# Minibinder design against a Bola-like protein

The target is a Bola-like protein from Dikarya.

Target sequence: MFRATGITKLQSSATRFLNAQTTTRRSYTQILSDLERQIHTKLMRSHLQPTSLEVSDISGGCGSMFAINIVSPEFKGLGMVKQHKLVNEVLKEEIKGWHGLQLSTKAE

Starting binder: DFIKKYRRVFRKLKKAVKRGASKKEIKKIRRKGFSKNEVFYPGNEKMQALAYFALALIDDDEEEYDEFLSYLQ

The two are predicted to dock like this:
């Protein structure tokens, strides 16, 4: 992988300010975590108020494909299509930039 | 590749609806075209509608299925 060779200054404790780490080792793992956290926070803040929520980047680190498992009381009485529509409406802008979202919903 | 698959299956479904195929036949085309684990929502908005249709077919959600059939006609 071409820029994965970004081995250099990453060992310096001041490296995070230089941000060479961002384009090398940490970018792959940390960006995945940051994106997952952003999506997780957005769903937790939403009107869905999930009782259980898992967000995973399933695109091999590209940040373009996610799997989301969400349990919400707002899904009660709704068929699966409507449950999925509620989630996709919350993430409407984010999904535009993704290749795809694999979604599992459950009422609680 | 995913987009091509969804378009091909939906084309078959539209043709079946137009020729008056039974609900049983339409469900069979869906089952051959999609598996349970292939429901996802592409970022392309045109393809999101197809993904919702695929989900309704997989979930056997008759209300959403009937809505989509009405829209196709």
């Amino acid at each position: 992988m071409f820029r994965a060779t970004g081995i250099t200054k990453l060992q310096s404790s001041a490296t995070r300010f230089l941000n060479a780490q961002t384009t090398t080792r940490r970018s792959y793992t940390q960006i995945l975590s940051d994106l997952e956290r952003q999506i997780h926070t957005k769903l937790m803040r939403s009107h869905l108020q999930p009782t259980s929520l898992e967000v995973s980047d399933i695109s091999g680190g590209c940040g373009s494909m996610f799997a989301i498992n969400i349990v919400s009381p707002e899904f009660k009485g709704l068929g699966m299509v409507k449950q999925h529509k509620l989630v996709n409406e919350v993430l409407k802008e984010e999904i535009k930039g993704w290749h795809g979202l694999q979604l599992s919903t459950k009422a609680e | 590749d995913f987009i091509k698959k969804y378009r091909r299956v939906f084309r078959k479904l539209k043709k079946a609806v137009k020729r008056g195929a039974s609900k049983k036949e339409i469900k069979k085309i869906r089952r051959k075209g999609f598996s349970k684990n292939e429901v996802f929502y592409p970022g392309n908005e045109k393809m999101q509608a197809l993904a919702y249709f695929a989900l309704a077919l997989i979930d056997d959600d008759e209300e959403e299925y009937d809505e989509f059939l009405s829209y196709l006609q």

All structures and binding outcomes here come from computed predictions, not measurements.

## 1. Phe40→Val, Tyr52→Asn, Glu64→Tyr

Introduced into the baseline (the best design so far, here the starting binder), these swaps produce a loss in predicted binding. Originally, strand residue Phe40 rests on target Gln102. Tyr52, in helix 3, lies against target Val81, His84 and Lys85 and hydrogen-bonds to Asn88. Glu64, in helix 4, touches target Val81 and forms a salt bridge with Lys85. Losing two rings and a charge could each matter, but the mutant cannot be placed reliably.

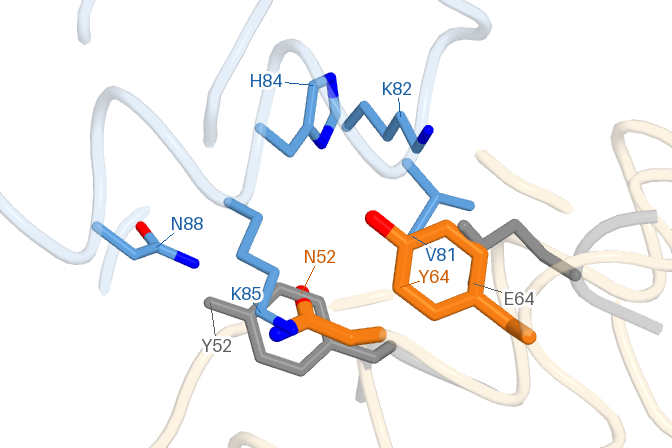
Glu64→Tyr and Tyr52→Asn near target Val81, His84, Lys85 and Asn88, with old side chains gray, new ones orange and target residues blue. Each close-up shows one of several predicted models, with close polar atoms joined by dashes; the description keeps to bonds found in a majority of the models.

## 2. Leu55→Val, Asp61→Gln

In this mutant, modelled recognition of the target is poorer. Leu55, in helix 3, nestles against target Met80, Val81 and His84, whereas loop residue Asp61 only grazes Gly79 and Val81. Valine may be too short for that patch, though the pose is uncertain and neither swap is isolated.

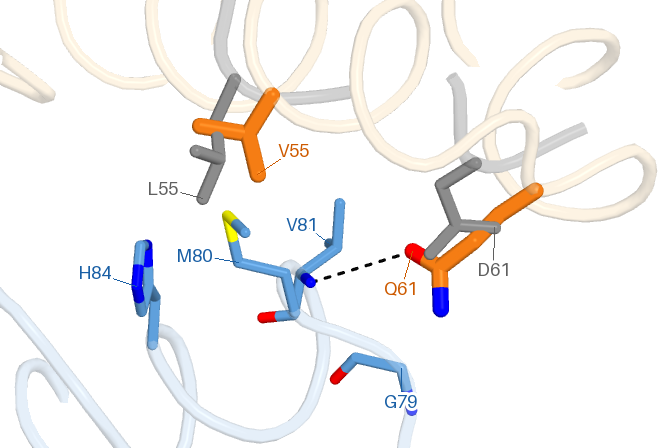
Leu55→Val and Asp61→Gln beside target Gly79, Met80, Val81 and His84.

## 3. Gln48→Lys

Of the baseline and this mutant, the better predicted binder is the baseline. Gln48, in helix 3, merely brushes target Ile95, and the lysine version has no dependable pose. So faint a contact does not explain the loss.

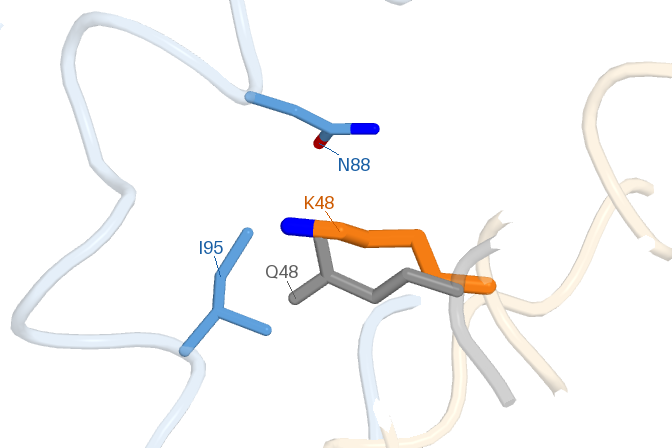
Gln48→Lys near target Asn88 and Ile95.

## 4. Glu64→Ile

This mutant is expected to bind less tightly than the baseline. Isoleucine could suit target Val81 but cannot keep glutamate's salt bridge to Lys85. That pairing may matter in this baseline, although the new contacts are unresolved.

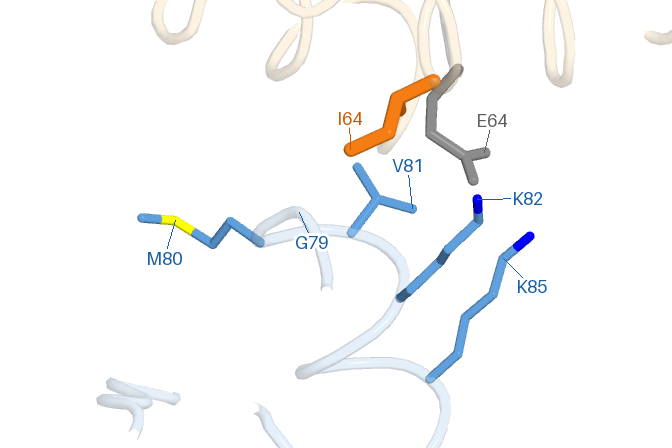
Glu64→Ile, overlaid on the earlier pose, near target Val81, Lys82 and Lys85.

## 5. Val39→Met, Tyr52→Phe, Glu64→Val

This mutant is predicted to associate far less readily than the baseline. Strand residue Val39 only skims target Leu101 and Gln102. The other swaps remove the hydroxyl that bonds to target Asn88 and the carboxylate that pairs with Lys85. Their joint loss is a plausible cause, but no trustworthy pose confirms it.

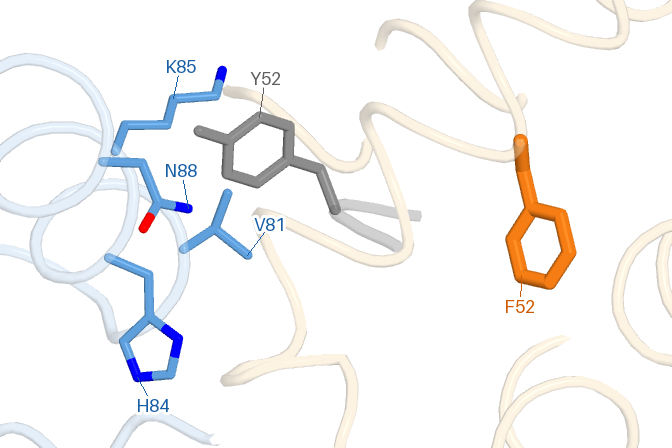
Tyr52→Phe, overlaid on the earlier pose, near target Val81, His84, Lys85 and Asn88.

## 6. Tyr52→Asp, Glu64→Asp

This pair is likely a setback for predicted binding. Acids might seem suited to target Lys85, but Asp52 gives up the ring lying along the target helix, and Asp64 has less reach than glutamate. The pose is too uncertain to separate these effects.

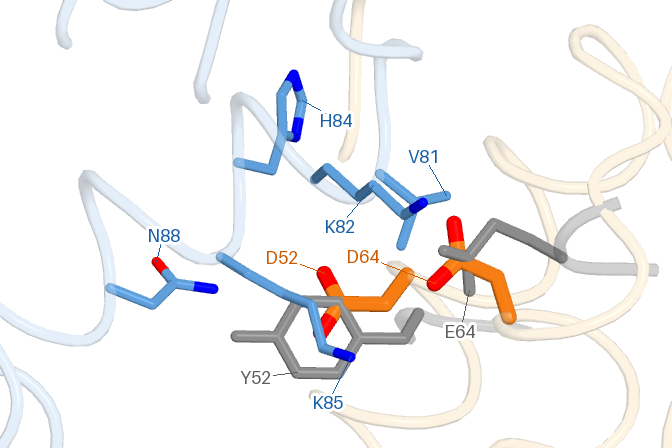
Glu64→Asp and Tyr52→Asp near target Val81, His84, Lys85 and Asn88.

## 7. Val39→Ser

Introduced into the baseline, Val39→Ser produces a gain in predicted binding. Where valine hardly meets the target, serine forms a backbone-to-backbone hydrogen bond with target Leu103. Nearby, binder Asn37 gains hydrogen bonds to target His84 and the Thr105 backbone. The smaller side chain may let the two strands settle together. This mutant becomes the baseline.

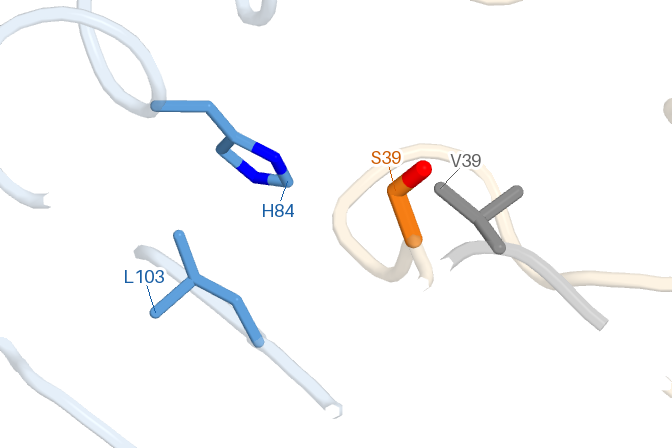
Val39→Ser beside target His84 and Leu103.

## 8. Phe2→Gln, Tyr41→Met, Asp59→Ile

With these swaps, computed recognition of the target is far poorer. Phe2, in helix 1, leans on target Gln102. Strand residue Tyr41 contacts target His84, Asn88 and Leu103, hydrogen-bonds to His84 and pairs its backbone with Leu101. Asp59, in helix 3, hydrogen-bonds to the backbone of target Met80 and Val81. Methionine and isoleucine lack those hydrogen-bonding groups, a possible cause, though no reliable pose emerges.

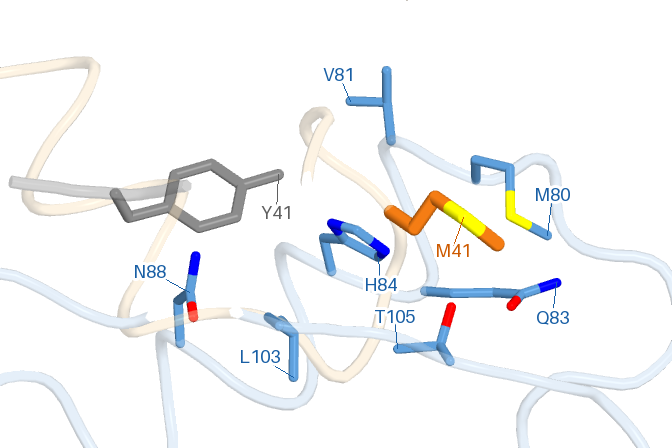
Tyr41→Met, overlaid on the earlier pose, near target His84, Asn88 and Leu103.

## 9. Lys36→Arg, Leu55→Phe

Between this mutant and the baseline, the better predicted binder is the baseline, by far. Loop residue Lys36 scarcely reaches target Met80, and arginine keeps its charge. Phenylalanine may crowd leucine's place against target Met80, Val81 and His84, but the swaps are not separated and the pose is unsettled.

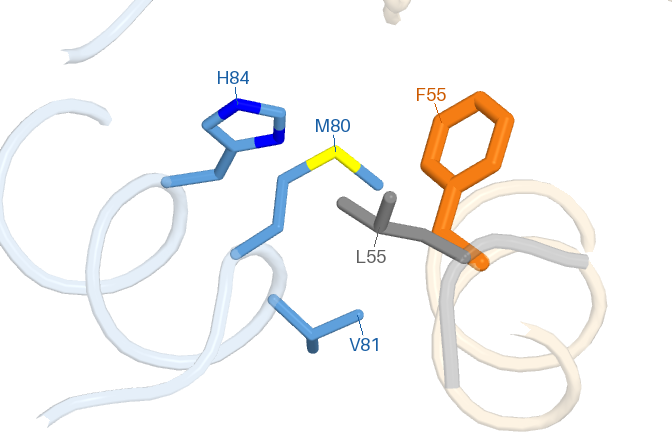
Leu55→Phe against target Met80, Val81 and His84.

## 10. Ala56→Glu, Asp59→Gln

This mutant is expected to bind much less tightly than the baseline. Ala56, in helix 3, lightly touches target Val81, while Asp59 bonds to the backbone at the start of that target helix. Both replacements are longer and may fit poorly, though their contacts cannot be established.

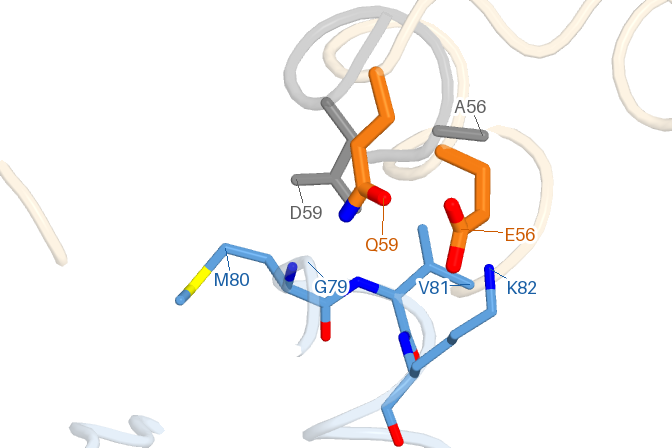
Asp59→Gln and Ala56→Glu, overlaid on the earlier pose, near target Gly79, Met80 and Val81.

## 11. Ala56→Glu

With Ala56→Glu alone, the binder is predicted to associate far less readily. This swap therefore suffices for a large loss even with Asp59 intact. No dependable pose results, but alanine's light contact with target Val81 may mark a space too tight or greasy for glutamate.

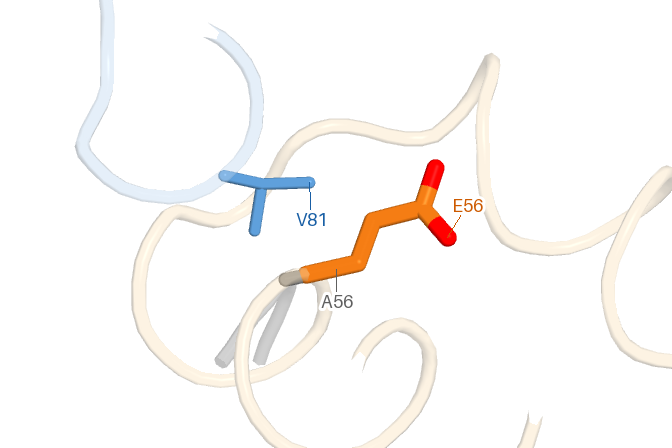
Ala56→Glu next to target Val81.

## 12. Phe2→Arg, Asn37→Arg

This pair is likely an improvement in predicted binding. Position 2 moves from target Gln102 to Ile58, where arginine's long chain can supply nonpolar contact. In the loop, Arg37 keeps the contact with target Met80 and the backbone hydrogen bond to His84 but loses those to Thr105. Binder Tyr52 gains contact with target His84. Neither swap can be credited alone, and both enter the baseline.

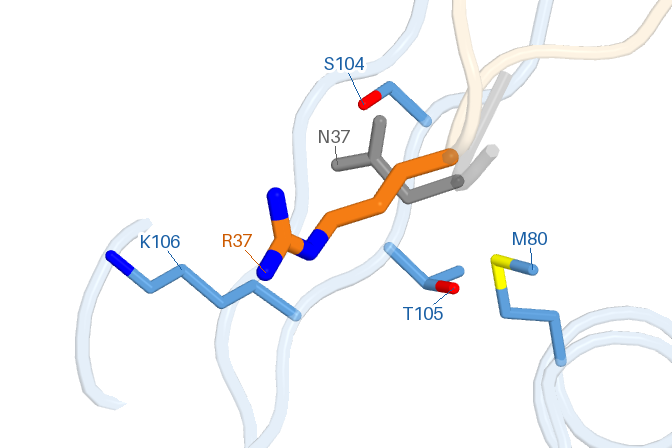
Asn37→Arg near target Met80, Ser104, Thr105 and Lys106.

## 13. Ile3→Leu, Arg37→Asn, Phe68→Glu

Introduced into the baseline, these swaps produce a gain in modelled binding. In helix 1, Leu3 keeps isoleucine's contact with target Met65 and adds His99. In helix 4, Glu68 replaces a ring resting on target Lys85 with a salt bridge to it. The restored Asn37 touches target Met80 without bonding to His84, and binder Tyr52 loses its His84 contact. The added packing and charge pairing may outweigh these losses. All three swaps carry forward.

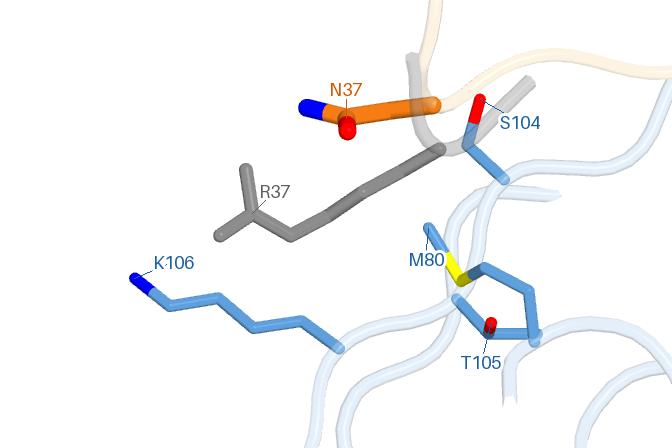
Arg37→Asn near target Met80, Ser104, Thr105 and Lys106.

## 14. Arg2→Glu, Tyr52→Phe, Glu64→Phe

In this mutant, predicted recognition is far poorer. Arg2 contacts target Ile58 and, in this baseline, hydrogen-bonds to Gln102, whereas Glu2 only grazes Met65. Both phenylalanines lie against the target helix, but the hydrogen bond to Asn88 and position 64's salt bridge to Lys85 disappear. Ring packing apparently does not make up for the lost polar contacts, even with a new backbone bond from binder Gly43 to target His99.

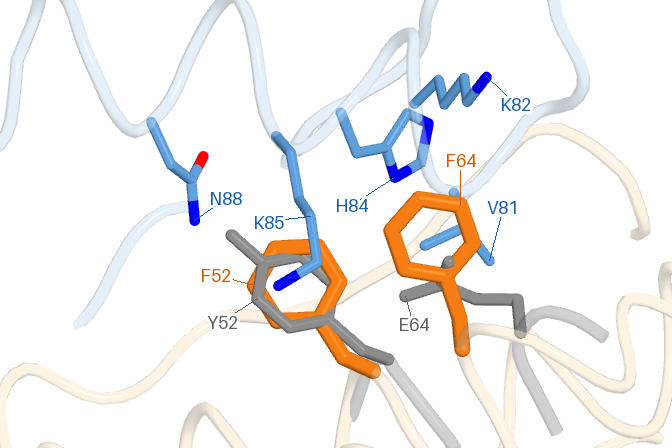
Tyr52→Phe and Glu64→Phe near target Val81, Lys82, Lys85 and Asn88.

## 15. Phe40→Met

Of the baseline and this mutant, the stronger predicted binder is the baseline. Methionine touches the same target residues as phenylalanine (Met65, Gly100, Leu101 and Gln102), and binder Tyr6 gains contact with Met65. The contacts do not explain the loss, though a flat, rigid ring may cover this strand surface better.

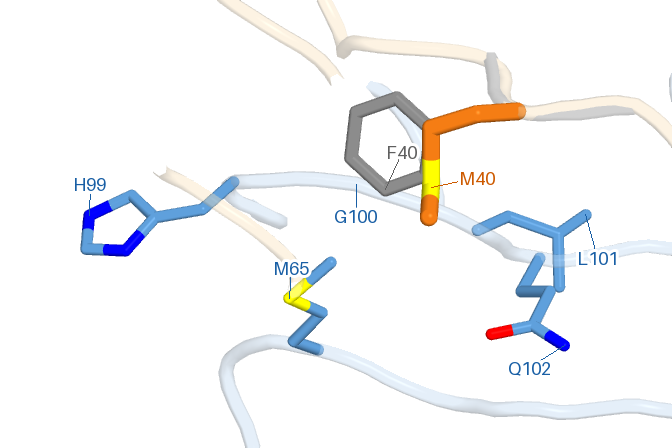
Phe40→Met against target Met65, Gly100, Leu101 and Gln102.

## 16. Ser39→Val, Tyr41→Leu, Leu55→Val

This mutant is expected to bind far less tightly than the baseline. It reverses the favorable serine swap opposite target Leu103, removes the tyrosine that bonds to His84, and shortens the side chain facing Met80 and Val81. Any of these could contribute, and the complex cannot be modelled with confidence.

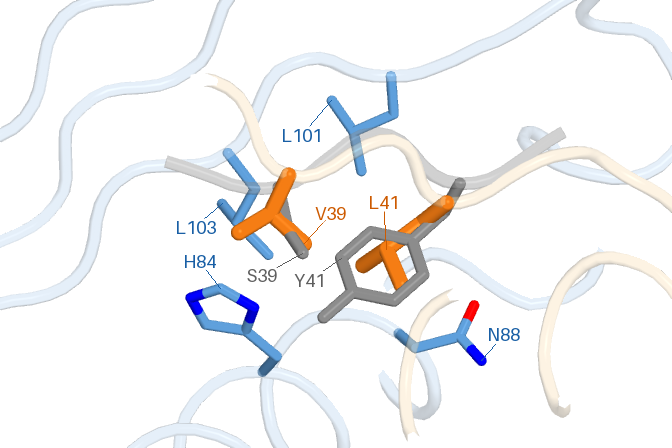
Tyr41→Leu and Ser39→Val near target His84, Asn88, Leu101 and Leu103.

## 17. Leu3→Asp, Asp59→Asn, Glu68→Leu

This mutant is predicted to associate less readily than the baseline. Asp3 keeps target Met65 but loses His99. Asn59 touches target Met80 without bonding to its backbone, and Leu68 trades the Lys85 salt bridge for no steady contact. These losses seem to outweigh new contacts from binder Tyr6 to target Gln102 and binder Asn37 to target Thr105.

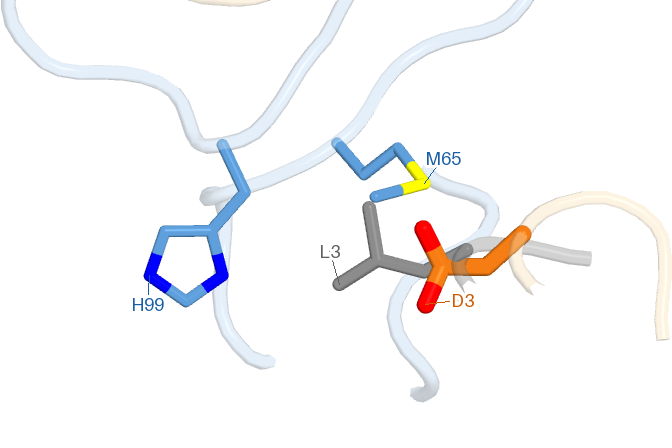
Leu3→Asp beside target Met65 and His99.

## 18. Gly43→Asn, Glu64→Ala

This pair is likely a wash for predicted binding. Gly43 only skirts the target's loop, whereas Asn43 hydrogen-bonds to the backbone of target Lys96, Trp98 and His99. Ala64 still touches target Val81 but loses the Lys85 salt bridge. Binder Asn37 gains a backbone bond to target Thr105, while binder Tyr41 loses contact with Asn88. Gains and losses may cancel, and the baseline stays.

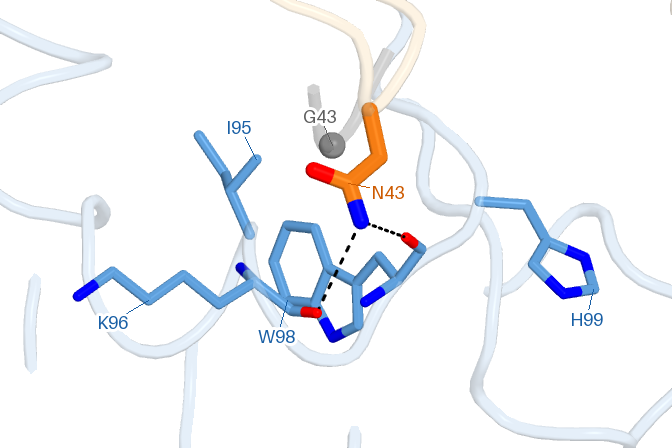
Gly43→Asn beside target Ile95, Lys96, Trp98 and His99.

## Final design

The best design is mutant 13, which carries Phe2→Arg, Ile3→Leu, Val39→Ser and Phe68→Glu. It is predicted to bind far better than the starting binder, with a confidently modelled interface.

Final binder: DRLKKYRRVFRKLKKAVKRGASKKEIKKIRRKGFSKNESFYPGNEKMQALAYFALALIDDDEEEYDEELSYLQ

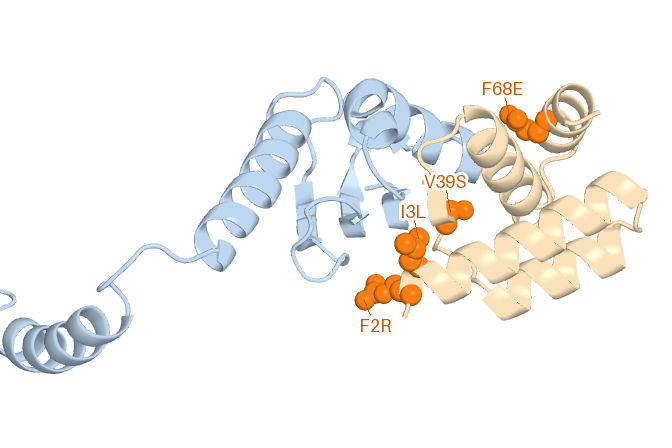
The final complex, with the target pale blue, the binder pale orange and side chains that differ from the start as orange spheres.

## What the target wants

The predictions favor a binder strand paired with target Leu101 and Leu103, with a small serine at 39, phenylalanine at 40 and tyrosine at 41 bonding to target His84. Alongside it, they favor binder Arg2 reaching target Ile58 and Gln102, and Leu3 covering Met65 and His99.

Against the target helix, they favor tyrosine at 52 for Asn88, leucine at 55 for Met80 and Val81, aspartate at 59 for the exposed backbone, and glutamates at 64 and 68 for Lys85. These preferences, like those at 2, 3 and 41, rest largely on combined swaps, and alanine at 64 is tolerated together with Asn43.

The clearest things to avoid, each unfavorable alone in the predictions, are glutamate at 56, lysine at 48, methionine at 40, isoleucine at 64 and valine in place of serine at 39.